User: The target is an HxlR family transcriptional regulator from Nitrosomonadaceae, and the binder is an antibody Fv.

Target sequence: MTKSNQISRSSCPVSCALDILGDKWTLLVVRDLIFFRKRYFGDFQNSPEKIATNTLSDRLKKLEECHLLLRRRDPANARKIIYMPTEKCVDLAPPIMELVRWGAKYVPESNVHENLVQRFEQDPVEFMGEIRLSLRKENEANKE

Starting Fv: VH: QITLKESGPTLVKPTQTLTLTCTFSGFSLKTSPGINSWIRQPPGKALEWLASILRDDKKRYNPSLKSRLTVTKDTSKNQVVLTMTNMDPVDTATYYCARARPSGFGYWGQGTLVTVSS VL: DIQMTQSPSSLSTSVGDRVTITCRASQDIYQYLAWYQQKPGKAPKLLIYDADSLYSGVASRFSGSGSGTDFTFTISSLQPEDVATYFCQQHLAFPLTFGQGTKLEIK

Predicted complex (target, then binder):
């Protein structure tokens, strides 16, 4: 049985995206996957927002089920799991950057990473290309 | 080919104001703003970032020098200008302009040595 | 402010040797670290950005690695023309800050 038989709140794409991303933690995990090269469970726990272990586990599982990340065993240490963003996940980079711009403008306590904002604003196509290239090189290195 | 060239005085007396100009060639500041910065290096010492002018003319200054620094941009002349007030002999250094696009300072001027002495 | 500390402050080694220089940030800067080469009387030259990305036109014997707070710069086989001062710089946040430099010499 697919979810197509469940009552959805709305067919609005914003509403559909929020059904996946719309909590305090999911977009922060995506941020860490895309912009901060976090790949191991402990890396995500070290984020300044201090996500609890069970919450992080639930969010990583949800992201995997939605095909936003893949799990692999680390070829260098078979006891560790590597969480890698998919192309679907990387496509969230521009929306996150627009949230960063909005937060930097309107939330006085926010601290912006000026490098990322400048890269995005100068050339969004190049920005995305650099992220995808970096991910491809990382995937080749993990194959050994 | 992108080039940066610093111009301004090489000798300044204590208390005077230093004005340095960085002229950019090979692109337009109006259409490709980037992060344009001033960085100095006292003889034999580490590099010290002074100021940057960002997209939309936002400015950032080294906090220890902020009251003495002004950075401006003139897109009609393709220039970035640094003004540093109340110069002192400890400010003797080579002053560089540099540009980051997209990341890291890939473009530097040759630098200009500014000596501050009586 | 993010302080950058390099080690060693100077290094003397032979042509063909592997050279390793380290840089430590006072707080998490993720991958946002650059490495520069500076020869006497010259402006710095960007070698590596984003910790491990080789800048255009830079020889492949230069490499970088690391993330978070601990970073490594490597010359796989030292050449005579590599005599210079090398320094790191974090490009995550203002104020932008540089390491104090590592002077590299040939024995």
């Amino acid at each position: 049985m697919t979810k197509s038989n469940q009552i959805s709140r709305s067919s609005c794409p914003v509403s559909c995206a929020l059904d996946i991303l719309g909590d305090k933690w999911t977009l922060l995990v995506v941020r860490d996957l895309i912009f901060f090269r976090k790949r191991y469970f402990g890396d995500f726990q070290n984020s300044p927002e201090k996500i609890a272990t069970n919450t992080l586990s639930d969010r990583l599982k949800k992201l995997e089920e939605c095909h936003l990340l893949l799990r692999r065993r680390d070829p260098a240490n078979a006891r560790k799991i590597i969480y890698m963003p998919t192309e679907k996940c990387v496509d969230l980079a521009p929306p996150i950057m627009e949230l960063v711009r909005w937060g930097a403008k309107y939330v006085p306590e926010s601290n912006v990473h000026e490098n990322l904002v400048q890269r995005f604003e100068q050339d969004p196509v190049e920005f995305m290309g650099e992220i995808r290239l970096s991910l491809r090189k990382e995937n080749e290195a993990n194959k050994e | 080919q992108i080039t940066l060239k610093e111009s301004g005085p090489t000798l300044v007396k204590p208390t005077q104001t230093l004005t340095l100009t960085c002229t950019f060639s090979g692109f337009s500041l109006k259409t490709s703003p980037g992060i344009n910065s001033w960085i100095r290096q006292p003889p034999g010492k580490a590099l010290e970032w002074l100021a940057s002018i960002l997209r939309d003319d936002k400015k950032r200054y080294n906090p220890s020098l902020k009251s003495r620094l002004t950075v401006t941009k003139d897109t009609s002349k393709n220039q970035v200008v640094l003004t540093m007030t109340n110069m002192d002999p400890v400010d003797t250094a080579t002053y560089y302009c540099a540009r980051a696009r997209p990341s890291g300072f890939g473009y530097w001027g040759q630098g200009t040595l500014v000596t501050v002495s009586s | 402010d993010i302080q950058m500390t390099q080690s060693p402050s100077s290094l003397s080694t032979s042509v063909g040797d592997r050279v390793t220089i380290t840089c430590r940030a006072s707080q998490d800067i993720y991958q946002y670290l650059a490495w520069y080469q500076q020869k006497p009387g010259k402006a710095p030259k960007l070698l590596i950005y984003d910790a491990d990305s080789l800048y255009s036109g830079v020889a492949s014997r230069f490499s970088g690695s690391g993330s978070g707070t601990d970073f490594t710069f490597t010359i796989s086989s030292l050449q005579p023309e590599d005599v210079a001062t090398y320094f790191c710089q974090q490009h995550l946040a203002f104020p932008l800050t540089f390491g104090q430099g590592t002077k590299l010499e040939i024995k």

Where does the antibody sit?

Advisor: On a mostly helical site, with one patch at target F35 to K38 and another running from H113 to E130. Binder residues are marked HC or LC for heavy or light chain, and numbering is sequential along each chain. Every structure and outcome here is computed, and none comes from an experiment.

User: What does HC R55S + LC Q31F do?

Advisor: Predicted binding is about the same, so the start remains the running best. HC S55 trades arginine's contacts with target E121 for hydrogen bonds to Q118 and Q122. LC F31 loses a hydrogen bond to the target F35 backbone but lies against F35, F36 and R37. These exchanges may balance out.

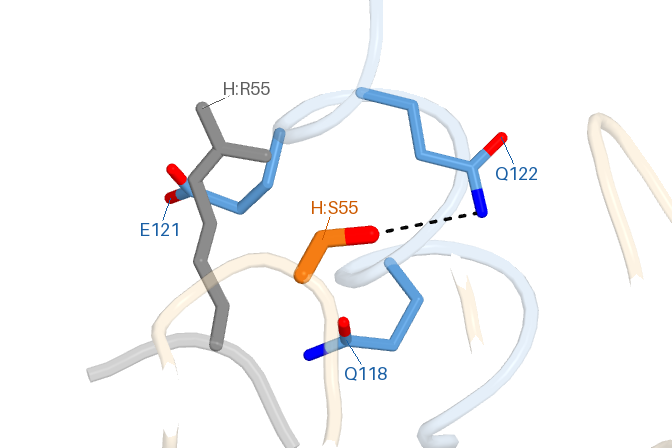
HC R55S near target Q118, E121 and Q122, with the old side chain gray, the new one orange and target residues blue. Here and below, any dashes link polar atoms that lie close in one sampled model; the description keeps to bonds found in a majority of the models.

User: And HC S103G + LC H91T?

Advisor: This mutant scores above the start and becomes the running best. HC 103 still only grazes target R119, and LC 91 keeps its backbone hydrogen bond to target N115, so their own contacts don't explain the gain. The effect may be indirect: HC R55 gains contacts with target Q118 and Q122, and LC Y32 with target F35.

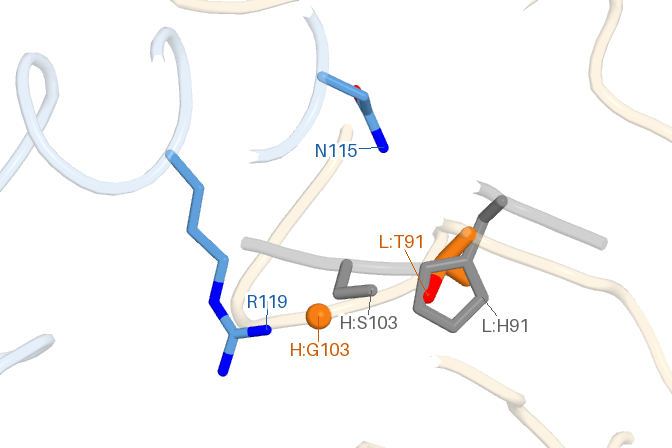
LC H91T and HC S103G with target N115 and R119.

User: What about HC I35E + LC Y30L + LC Y32F?

Advisor: Computed binding goes down sharply, and the running best stands. Before, HC I35 rests on target Q118, LC Y30 on target F36 and K38, and LC Y32 hydrogen-bonds to the target F35 backbone. The mutant cannot be placed reliably, so its contacts are unknown and no single mutation can be blamed.

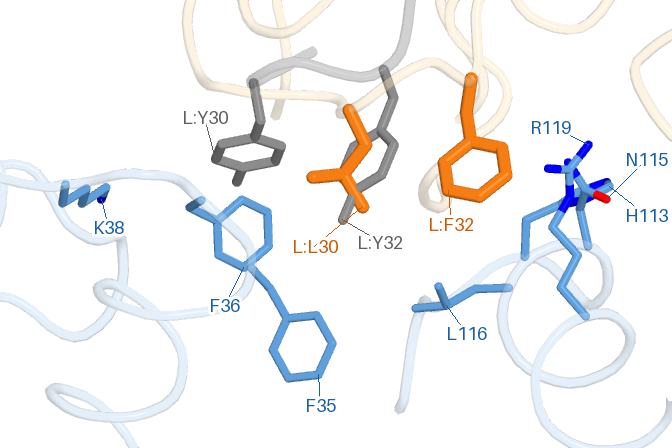
LC Y32F and LC Y30L with target residues including F35, F36 and K38.

User: How does HC G34T + HC I35L + HC P102L fare?

Advisor: It outperforms the running best in silico, and all three mutations carry forward. In CDR-H3, HC L102 gives up proline's backbone hydrogen bond to target R119 and settles against E126 and E130, while LC Y49 gains a hydrogen bond to target E130. HC T34 and HC L35 only skim the target around Q118. Leucine may suit the glutamates' carbon stems, but its contribution isn't isolated.

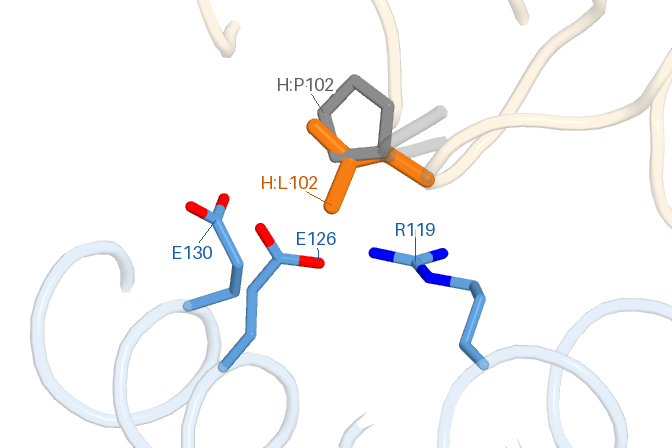
HC P102L with target R119, E126 and E130.

User: What happens with LC S53W?

Advisor: Computed binding holds level, and the mutation is left out. Serine in this CDR-L2 position scarcely reaches target K137, whereas tryptophan covers E130, L133 and S134. Losses may offset that: HC R60 drops its salt bridge to target E114, and HC L102 leaves target E130.

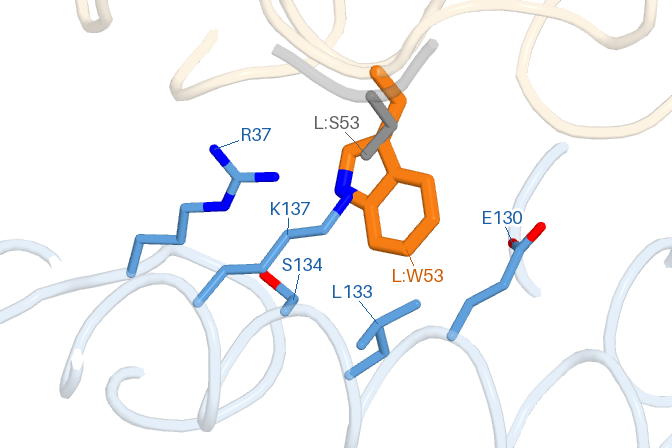
LC S53W with target E130, L133, S134 and K137.

User: And HC L102S?

Advisor: It scores alongside the running best, so leucine stays. Serine replaces the packing against target E126 and E130 with a hydrogen bond to E130 and a backbone one to R119. Apparently a small polar residue serves here as well as a hydrophobic one.

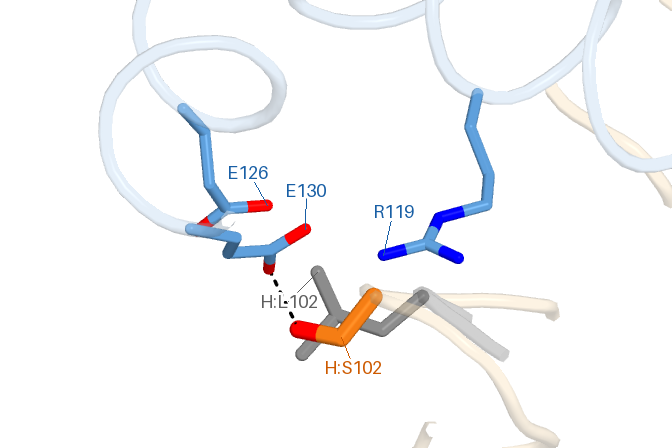
HC L102S with target R119, E126 and E130.

User: What does HC R101H change?

Advisor: Predicted binding hardly moves, and arginine is retained. Its salt bridge with target E126 becomes a histidine hydrogen bond, and contacts appear elsewhere, including HC T34 against target Q122. A full positive charge seems dispensable here.

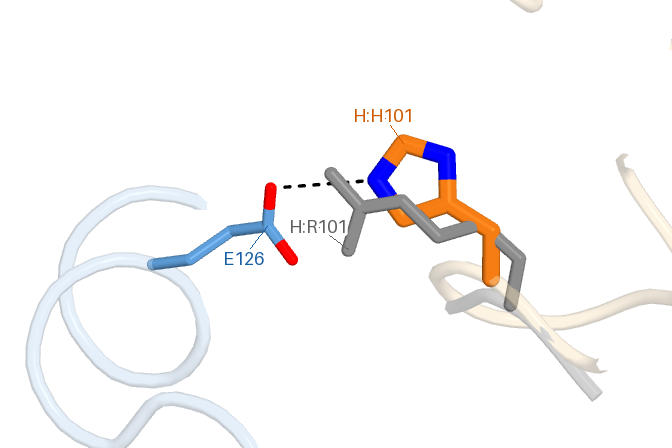
HC R101H with target E126.

User: How about HC P33H + HC L54K + LC Y30H?

Advisor: The mutant roughly ties in silico and isn't kept. HC H33 meets target Q122 more fully than proline does. HC K54 leaves target E114 for Q118 and a salt bridge with E121, both partners that HC R55 loses. LC H30 keeps a ring against target F36 but no longer rests on K38.

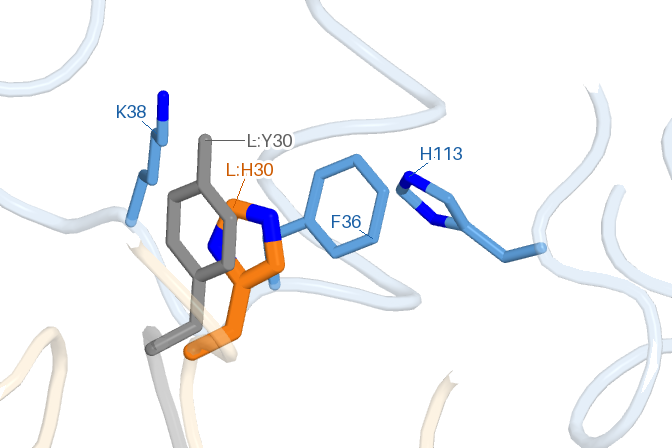
LC Y30H with target F36, K38 and H113.

User: And HC S32K + LC Q31P + LC Y32F?

Advisor: Predicted binding is essentially unchanged, as is the running best. HC 32 stays at the fringe, near target Q122. LC P31 and LC F32 both lose their hydrogen bonds to the target F35 backbone, yet both lie against F36. This suggests that packing can make up for those bonds in CDR-L1.

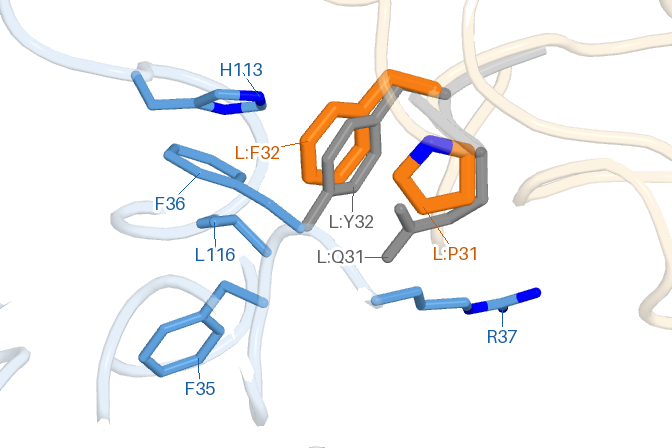
LC Y32F and LC Q31P with target F35, F36, R37, H113 and L116.

User: What does LC Y30V do?

Advisor: It is predicted to weaken binding greatly, so tyrosine stays. Valine still meets target F36 but loses K38, while HC R60 loses its bridge to target E114 and HC L102 its contact with target E130. Each of those losses also occurs in a mutant that holds level. Since histidine is tolerated here, the likelier reason is that a short, branched side chain cannot replace a flat ring against target F36.

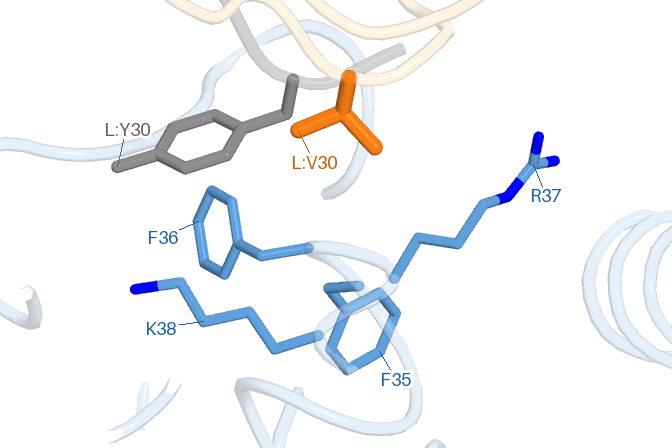
LC Y30V with target F35, F36, R37 and K38.

User: What about HC S32N + HC T34G + HC R55S?

Advisor: Computed binding stays about where it is, and nothing carries forward. HC N32 remains peripheral, and HC G34 gains a backbone hydrogen bond to target Q122. HC S55 swaps the salt bridge with target E121 for hydrogen bonds to Q118 and E121, and removes a positive charge close to HC R101. This polar surface seems to accept either arrangement.

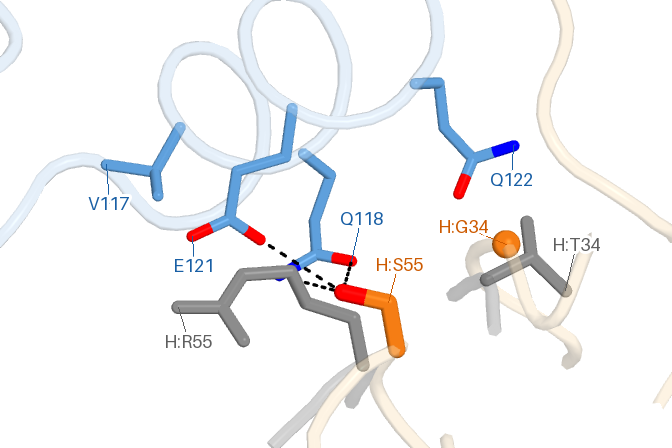
HC R55S and HC T34G with target V117, Q118, E121 and Q122.

User: How does HC L35D + HC G103K + LC Y32N fare?

Advisor: It scores far below the running best and is dropped. No dependable model of the complex emerges. Beforehand, HC L35 and HC G103 sit just within reach of target N115, and LC Y32 lies against target F35, F36 and H113. Losing that ring, putting lysine near target R119 or charging HC 35 could each contribute.

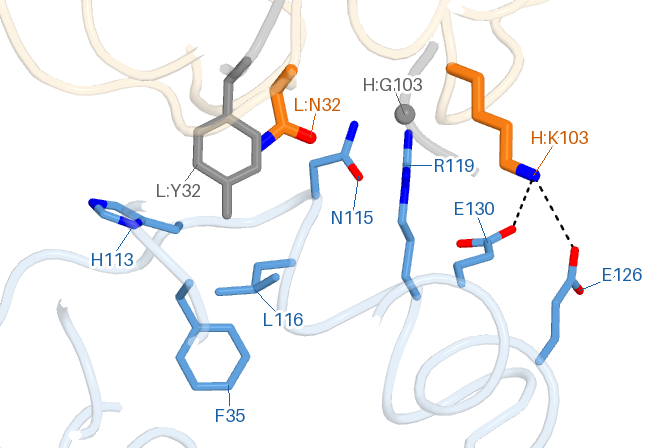
LC Y32N and HC G103K with target residues including F35, H113, N115 and R119.

User: And HC L54I?

Advisor: Predicted binding is stronger, making this the running best. Both isomers rest against target E114, but neighbouring HC R55 moves its salt bridge from target E121 to E114, and HC L102 gains a backbone hydrogen bond to target N115. Isoleucine branches closer to the backbone, which may position CDR-H2 better around that glutamate.

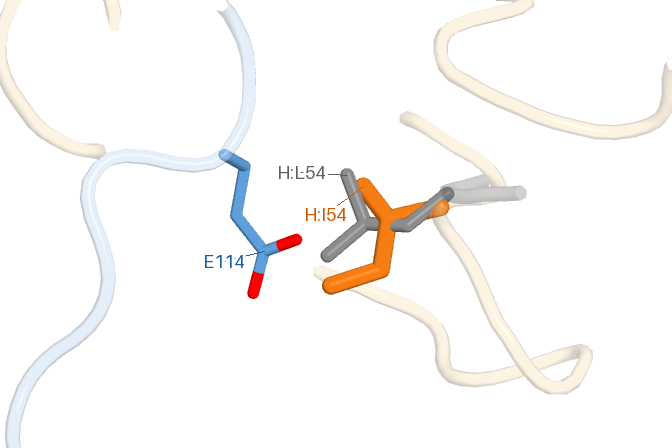
HC L54I with target E114.

User: What happens with HC R99S + HC G103E + LC D52Q?

Advisor: It underperforms by a wide margin in silico, leaving the running best in place. HC S99 loses a marginal contact with target Q122. Unlike glycine, HC E103 hydrogen-bonds to target H113 and N115 and forms a salt bridge with R119. However, LC D50 loses its own bridge to that arginine, and LC Q52 lacks the one to target R37. The new contacts may not repay the lost pairs, though the mutations aren't separated.

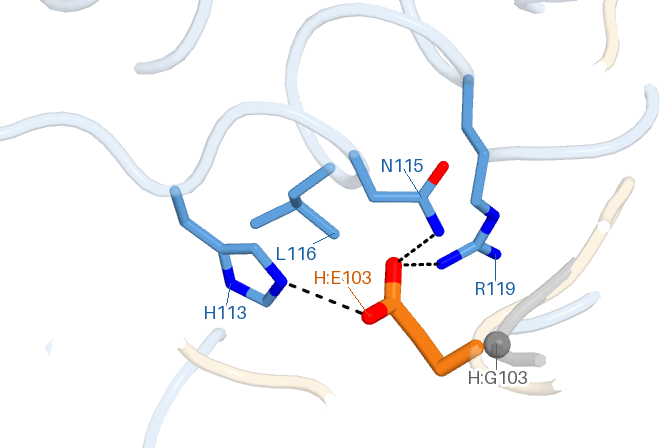
HC G103E with target H113, N115, L116 and R119.

User: Which design is best overall?

Advisor: The one carrying HC G34T + HC I35L + HC L54I + HC P102L + HC S103G + LC H91T. Its predicted binding is far stronger than the start's, and its interface is modelled with confidence.

Final Fv: VH: QITLKESGPTLVKPTQTLTLTCTFSGFSLKTSPTLNSWIRQPPGKALEWLASIIRDDKKRYNPSLKSRLTVTKDTSKNQVVLTMTNMDPVDTATYYCARARLGGFGYWGQGTLVTVSS VL: DIQMTQSPSSLSTSVGDRVTITCRASQDIYQYLAWYQQKPGKAPKLLIYDADSLYSGVASRFSGSGSGTDFTFTISSLQPEDVATYFCQQTLAFPLTFGQGTKLEIK

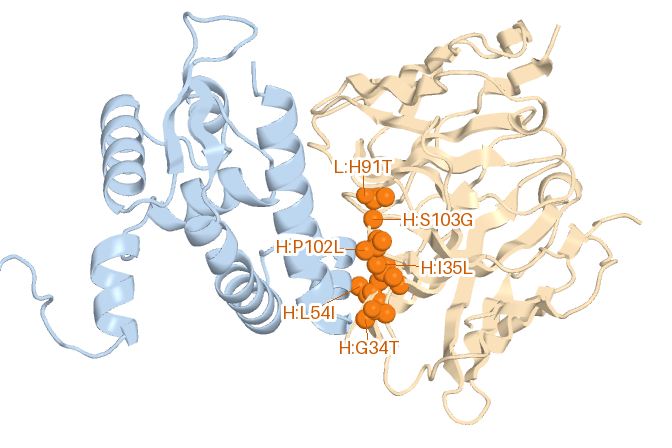
The whole final complex, with the target pale blue, the binder pale orange and side chains that differ from the start as orange spheres.

User: What does this target want from a binder?

Advisor: The predictions favor rings at LC 30 and LC 32 against target F36, and aspartates at LC 50 and LC 52 facing target R119 and R37. Around target E114 they favor isoleucine at HC 54, in a design where LC F94 adds packing and HC R55 and HC R60 supply salt bridges. Glycine at HC 103 and threonine at LC 91 are favored as a pair.

There is latitude near target E126 and E130, where HC 101 accepts arginine or histidine and HC 102 leucine or serine. The clearest thing to avoid is valine at LC 30. Less certainly, since they appear only in combined mutants, the predictions disfavor acids at HC 35, charges at HC 103, leucine at LC 30, asparagine at LC 32 and loss of the acid at LC 52.